The surface this nanobody covers on its target, a YgaB-like protein from Bacillaceae, is helical, with hydrophobic and aromatic side chains lying among glutamates and glutamines. Every structure and binding outcome here comes from a prediction model rather than from measurement.

Target sequence: MDLFEHLVNEQLKTMDKLLFLHSEIERCQAIEKQLIELQQEAKLQSIQEEIRQMKRQLKEIQKMFEKQTEEVILSYQNERRHTREPSSTR

Starting nanobody: EVQLVESGGGLVQPGGSLRLSCAASGFNFKRRQVSWVRQAPGKGLEWIGTIVVSGIIFYNPSLKSLVTISRDNSKNTLYLQMNSLRAEDTATYYCAALIRRDVGGGEYYAFYWGQGTTVTVSS

This is the structural model for those sequences.
Amino acid sequence: MDLFEHLVNEQLKTMDKLLFLHSEIERCQAIEKQLIELQQEAKLQSIQEEIRQMKRQLKEIQKMFEKQTEEVILSYQNERRHTREPSSTR
Amino acid sequence: EVQLVESGGGLVQPGGSLRLSCAASGFNFKRRQVSWVRQAPGKGLEWIGTIVVSGIIFYNPSLKSLVTISRDNSKNTLYLQMNSLRAEDTATYYCAALIRRDVGGGEYYAFYWGQGTTVTVSS
Repeated sequence: MDLFEHLVNEQLKTMDKLLFLHSEIERCQAIEKQLIELQQEAKLQSIQEEIRQMKRQLKEIQKMFEKQTEEVILSYQNERRHTREPSSTR
Repeated sequence: EVQLVESGGGLVQPGGSLRLSCAASGFNFKRRQVSWVRQAPGKGLEWIGTIVVSGIIFYNPSLKSLVTISRDNSKNTLYLQMNSLRAEDTATYYCAALIRRDVGGGEYYAFYWGQGTTVTVSS
């Protein structure tokens, strides 16, 4: 597996984790709204802490995705040094 | 065939704003990640930001306060809004799509790039 393909595969795996974590945060935020309406303070504090923890995890994974995306782009720049113009490919 | 055509570049004064467009065709635009990338004269490529399949947008942290990416799926067009432009933002701006190739039963990817649109920030 060449460097470009390896970097793409790792970046796509991170994207899957990002998408999953985004959906989990949205789900927990919906629960948070319900708990506010029901005035269940103890459960509310627990879900809010879980949301905060997931948001910290998301920030770290986002930094990894940003770094991996830059690496993918830079690996393509190295391929351009072989003097081929971009072309259509199926 | 895969095509990406950038437009909207030109001369702009420092502090100004500019909106670039990337018209895409020949692939399923909604189902691919598409990026904005720039290259200043004599410099390497710099990643600006990427929209992924779900519509979530990721930015180069150093540029996040200066740029906004948006998408119009009905027109297969990606946009880059740039604000508070400085001379160092002078560059050729490209959009690039990561597109899957079906070869020999394997899953392979290639970047497809436009020809770029040039932005010059000068007083």

Numbering runs sequentially along each chain, without an antibody scheme. Each mutant edits the incumbent, the best nanobody so far, and is compared with it.

## Mutant 1

Q: The binder's Arg101, in CDR3, has no stable target contact. What's the verdict on arginine 101 to leucine?

A: Unfavourable, with weaker predicted binding. No reliable pose emerges, and the contacts do not explain the loss.

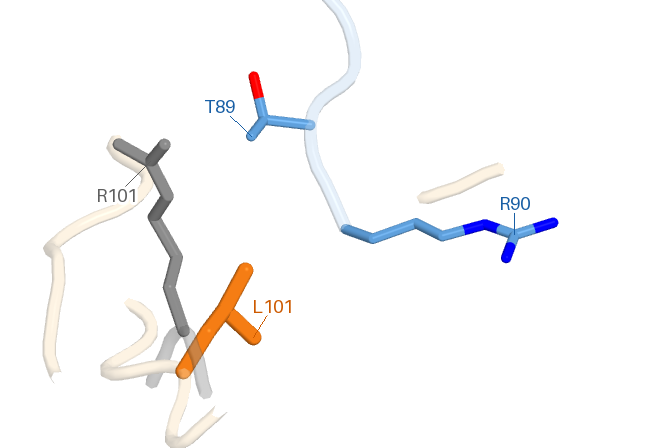
Arginine 101 (gray) to leucine (orange), overlaid on the incumbent's pose, with target Thr89 and Arg90 (blue). These views use one predicted model apiece and draw its polar contacts as dashes; only those that persist from model to model count as bonds in the text.

## Mutant 2

Q: The binder's Phe58 (CDR2) rests against target Leu18, Gln62 and Phe65, and its Leu98 (CDR3) against target Val8. Would phenylalanine 58 to tryptophan plus leucine 98 to phenylalanine make binding worse or better?

A: Worse, by prediction, and the binder's placement is uncertain. Either larger side chain may crowd the helices.

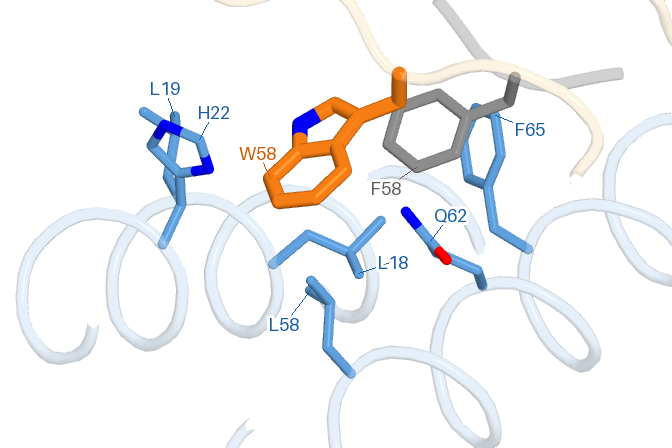
Phenylalanine 58 to tryptophan, with target Leu18, Gln62 and Phe65.

## Mutant 3

Q: Binder Phe58 meets target Leu18, Gln62 and Phe65, while CDR3's Tyr109 covers target Val8 and Leu12. Phenylalanine 58 to serine with tyrosine 109 to tryptophan: keep or toss?

A: Toss; predicted binding worsens, with no dependable pose. Serine probably sacrifices hydrophobic contact, though tryptophan may also fit poorly.

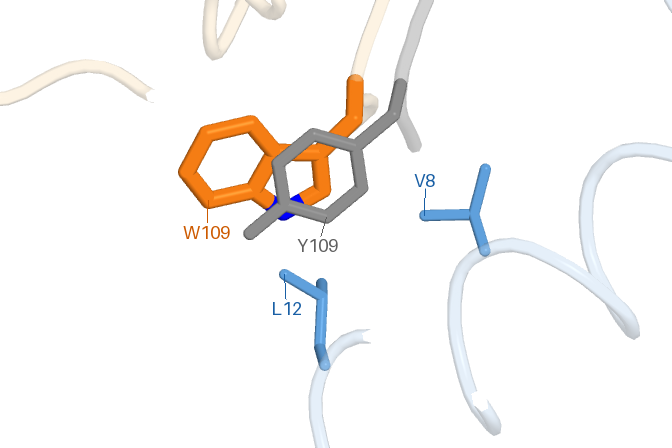
Tyrosine 109 to tryptophan, overlaid beside target Val8 and Leu12.

## Mutant 4

Q: In CDR2, Val52 touches target Met15 and Phe65, and Ile56 touches target His22. What's the verdict on valine 52 to tyrosine with isoleucine 56 to phenylalanine?

A: Unfavourable: computed binding weakens, and the complex is unresolved. Aromatic rings may be too bulky at one or both sites.

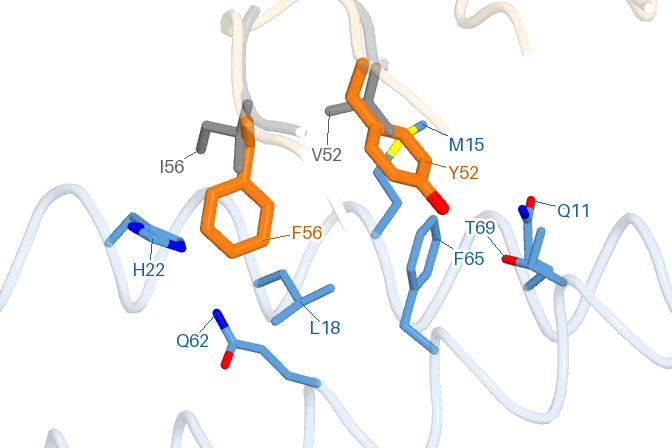
Valine 52 to tyrosine and isoleucine 56 to phenylalanine, overlaid beside target Met15, His22 and Phe65.

## Mutant 5

Q: Binder Leu98 and Tyr109 share target Val8, and the tyrosine also reaches Leu12. Would leucine 98 to glutamate plus tyrosine 109 to alanine make binding worse or better?

A: Worse, the model predicts, without settling on a pose. Adding charge and removing a ring plausibly leaves this hydrophobic patch poorly covered.

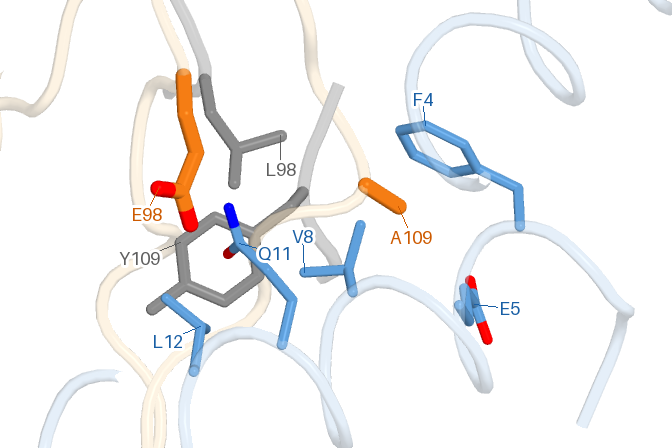
Leucine 98 to glutamate and tyrosine 109 to alanine, overlaid beside target Val8 and Leu12.

## Mutant 6

Q: CDR1's Arg32 lacks a consistent target partner, whereas binder Tyr109 lies on target Val8 and Leu12. Arginine 32 to histidine with tyrosine 109 to proline: keep or toss?

A: Toss; expected binding falls, and no clear pose forms. Proline may distort CDR3, but its effect is not isolated.

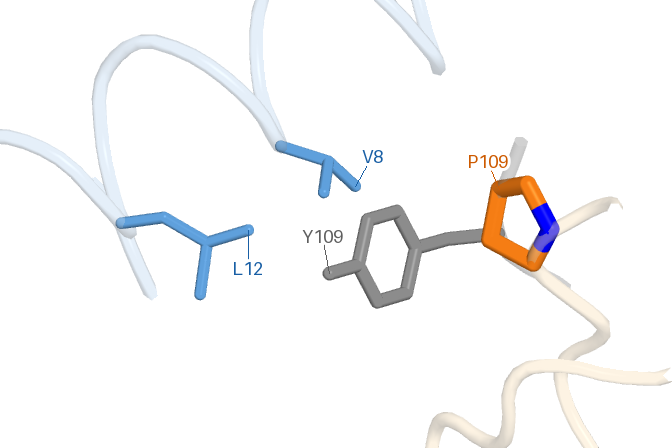
Tyrosine 109 to proline, overlaid beside target Val8 and Leu12.

## Mutant 7

Q: Binder Ile56 contacts target His22, and binder Phe58 contacts target Leu18, Gln62 and Phe65. What's the verdict on isoleucine 56 to histidine with phenylalanine 58 to tryptophan?

A: Unfavourable, with weaker modelled binding and uncertain placement. Both mutants carrying Trp58 lose, hinting at limited room, though neither tests it alone.

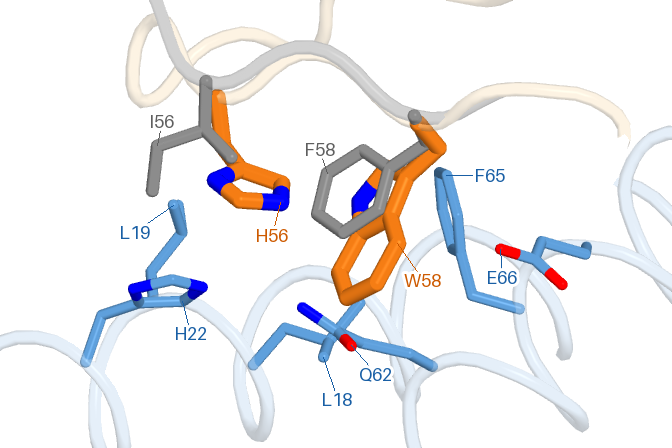
Isoleucine 56 to histidine and phenylalanine 58 to tryptophan, overlaid beside target Leu18, His22 and Phe65.

## Mutant 8

Q: Binder Val52 sits against target Met15 and Phe65, and CDR3's Tyr108 against target Glu5. Would valine 52 to isoleucine plus tyrosine 108 to arginine make binding worse or better?

A: Far better, by prediction, and both edits enter the incumbent. Ile52 keeps valine's partners and adds target Leu19, while Arg108 forms a salt bridge with Glu5. Fuller hydrophobic packing, complementary charge or both could explain the gain.

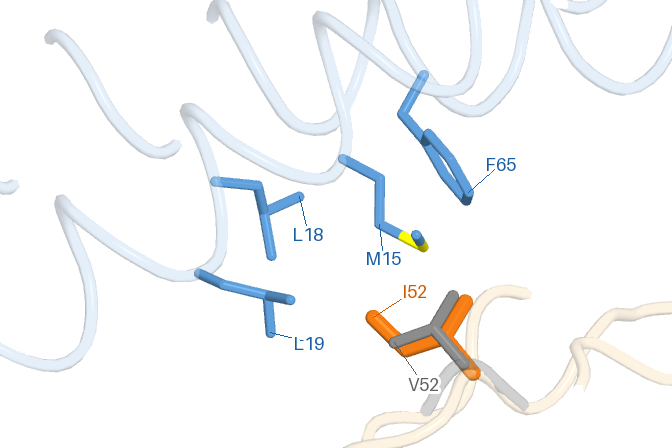
Valine 52 to isoleucine, with target Met15, Leu19 and Phe65.

## Mutant 9

Q: CDR1's Gln33 hydrogen-bonds to target Gln11, and binder Tyr109 covers target Val8 and Leu12. Glutamine 33 to phenylalanine with tyrosine 109 to proline: keep or toss?

A: Toss; predicted binding worsens greatly. Phe33 touches target Gln11, Leu12 and Met15, Pro109 meets target Glu5 and Val8, and binder Leu98 picks up Leu12. However, the hydrogen bond to Gln11 disappears, as does a backbone hydrogen bond between binder Phe111 and target Tyr76. The new packing apparently cannot repay what is lost.

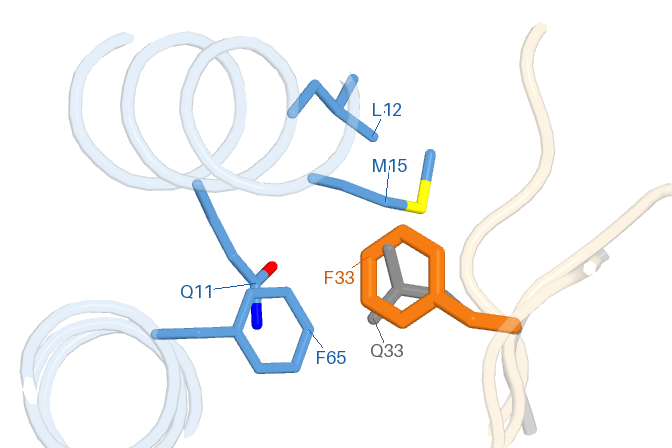
Glutamine 33 to phenylalanine, with target Gln11, Leu12 and Met15.

## Mutant 10

Q: Binder Phe58 now touches target Leu18, Gln62, Phe65 and Glu66, and binder Arg108 pairs with target Glu5. What's the verdict on phenylalanine 58 to asparagine with arginine 108 to tyrosine?

A: Strongly unfavourable, with much weaker computed binding and no trustworthy pose. Asparagine probably cannot replace the ring's packing, and tyrosine cannot form a salt bridge; either loss may contribute.

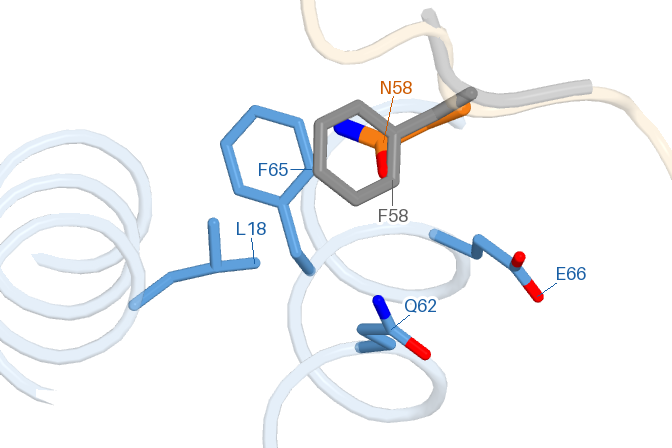
Phenylalanine 58 to asparagine, overlaid beside target Leu18, Gln62, Phe65 and Glu66.

## Mutant 11

Q: Binder Gln33 hydrogen-bonds to target Gln11. CDR3's Phe111 nestles among target Phe4, Val72, Ile73 and Tyr76, with a backbone hydrogen bond to the last. Would glutamine 33 to phenylalanine plus phenylalanine 111 to tryptophan make binding worse or better?

A: Far worse, the model predicts, and it cannot place the binder reliably. Both Phe33 mutants fare badly, suggesting that glutamine's hydrogen bond matters, though tryptophan may also overfill its site.

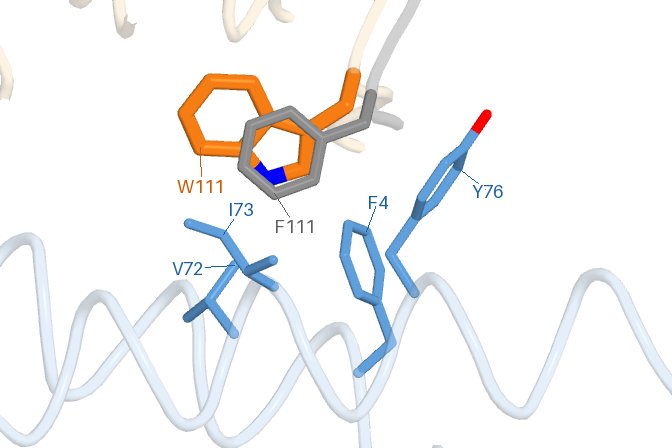
Phenylalanine 111 to tryptophan, with target Phe4, Val72, Ile73 and Tyr76.

## Mutant 12

Q: CDR2's Ser54 only grazes target Leu19. Serine 54 to phenylalanine: keep or toss?

A: Keep; predicted binding improves, making this the incumbent. Phe54 lies against Leu19, and neighbouring binder Val53 now does too. This lone edit earns the credit, probably by covering a hydrophobic side chain that small, polar serine leaves exposed.

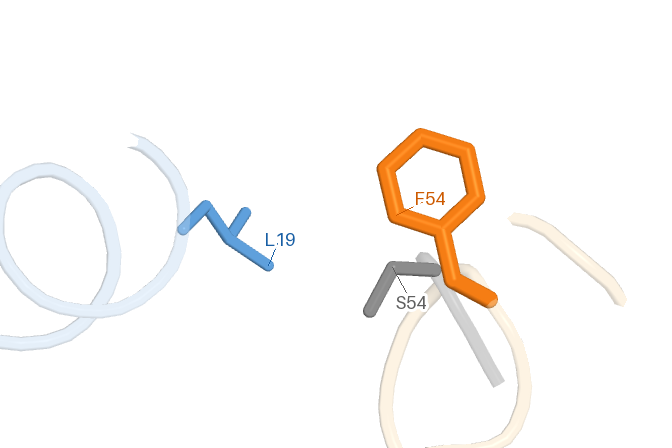
Serine 54 to phenylalanine, with target Leu19.

## Mutant 13

Q: Binder Phe58 spans target Leu18, Gln62, Phe65 and Glu66, while its neighbour Tyr59 just brushes Glu66. What's the verdict on phenylalanine 58 to asparagine with tyrosine 59 to valine?

A: Unfavourable: modelled binding weakens. Asn58 retains only Phe65, and Val59 still hardly reaches Glu66. Binder Ile56 gains target Leu18, but that seems too little to replace the ring at 58.

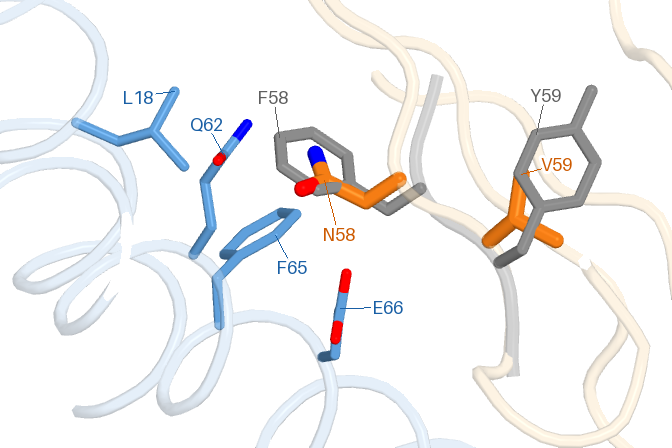
Phenylalanine 58 to asparagine and tyrosine 59 to valine, with target Leu18, Phe65 and Glu66.

## Mutant 14

Q: In this incumbent, Arg108 holds no persistent target contact. Would arginine 108 to tyrosine make binding worse or better?

A: Neither; predicted binding is about the same, so arginine stays. Tyrosine also finds no stable partner. This suggests that Ile52 matters more to mutant 8's gain, although the background now differs.

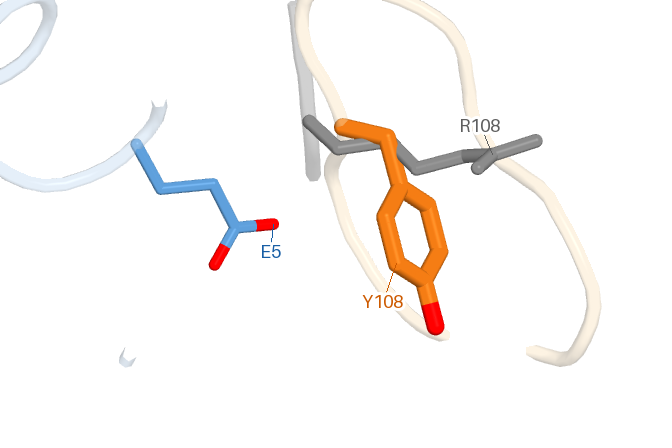
Arginine 108 to tyrosine, with target Glu5.

## Mutant 15

Q: Binder Ile56 leans on target His22, and binder Leu98 on target Val8. Isoleucine 56 to valine with leucine 98 to serine: keep or toss?

A: Toss; expected binding drops sharply, with no convincing pose. Both edits remove hydrophobic bulk, and serine beside Val8 is plausibly the costlier change.

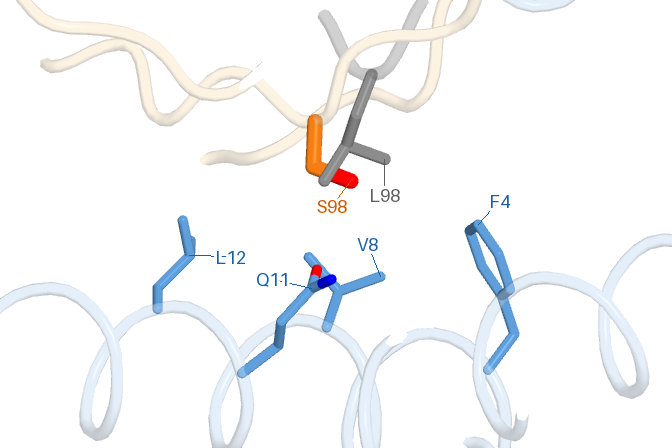
Leucine 98 to serine, with target Phe4, Val8, Gln11 and Leu12.

## Mutant 16

Q: Binder Ile56 touches target His22. Binder Phe111 contacts target Phe4, Val72, Ile73 and Tyr76, with a backbone hydrogen bond to Tyr76. What's the verdict on isoleucine 56 to leucine with phenylalanine 111 to leucine?

A: Favourable: predicted binding improves, and both edits carry forward. Leu56 keeps His22, while Leu111 touches only Phe4 and Tyr76 and lacks the hydrogen bond. The contacts do not explain the gain, and neither edit is tested alone.

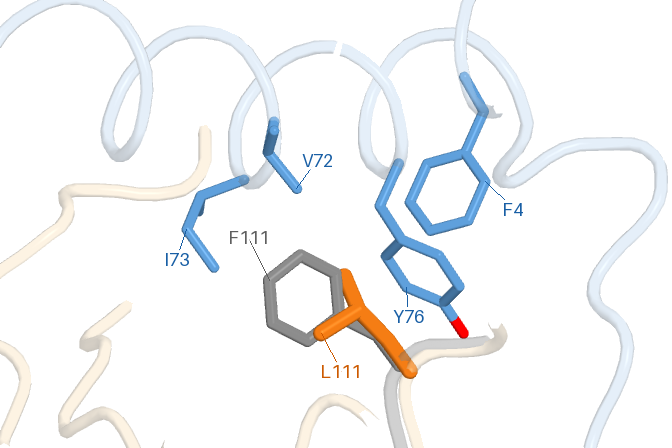
Phenylalanine 111 to leucine, with target Phe4, Val72, Ile73 and Tyr76.

## What this target wants

Mutant 16 is the overall best, with a confidently modelled interface and far better predicted binding than the start. It differs from the start by Ile52, Phe54, Leu56, Arg108 and Leu111.

Final nanobody: EVQLVESGGGLVQPGGSLRLSCAASGFNFKRRQVSWVRQAPGKGLEWIGTIIVFGLIFYNPSLKSLVTISRDNSKNTLYLQMNSLRAEDTATYYCAALIRRDVGGGERYALYWGQGTTVTVSS

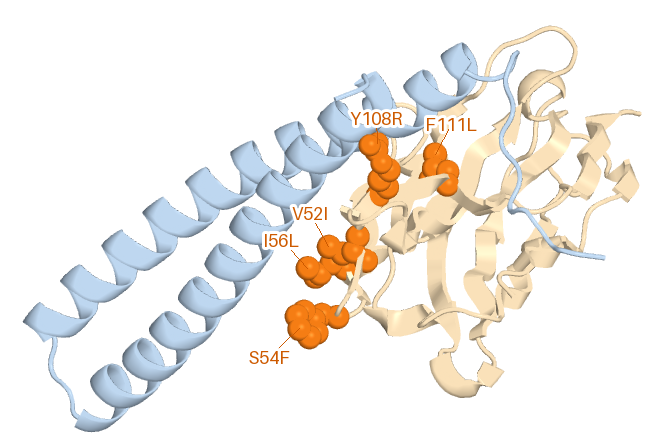
The whole final complex, with the target pale blue, the binder pale orange and changed side chains as orange spheres.

The predictions favour a hydrophobic CDR2: isoleucine at 52 against target Met15 and Phe65, phenylalanine at 54 over Leu19, leucine at 56 beside His22, and phenylalanine at 58 across Leu18, Gln62, Phe65 and Glu66.

In CDR3, they favour Leu98 and Tyr109 over the target's Val8 and Leu12 patch, and Leu111 against target Phe4 and Tyr76. Arg108's salt bridge to target Glu5 reappears in the final design but seems optional. CDR1's Gln33 supplies a hydrogen bond to target Gln11. Framework Val37, Leu45, Trp47 and Trp113, never edited, cover the target helix from Glu66 to Gln77.

The predictions disfavour small polar residues or tryptophan at binder position 58, phenylalanine at 33, tryptophan at 111, aromatics at 52 and 56 together, and the replacements tried at 98 and 109, although all these warnings rest on paired edits. Leucine at 101 is disfavoured on its own. Overall, they favour extending hydrophobic cover around target Leu19 while preserving the binder's Gln33, Phe58, Leu98 and Tyr109.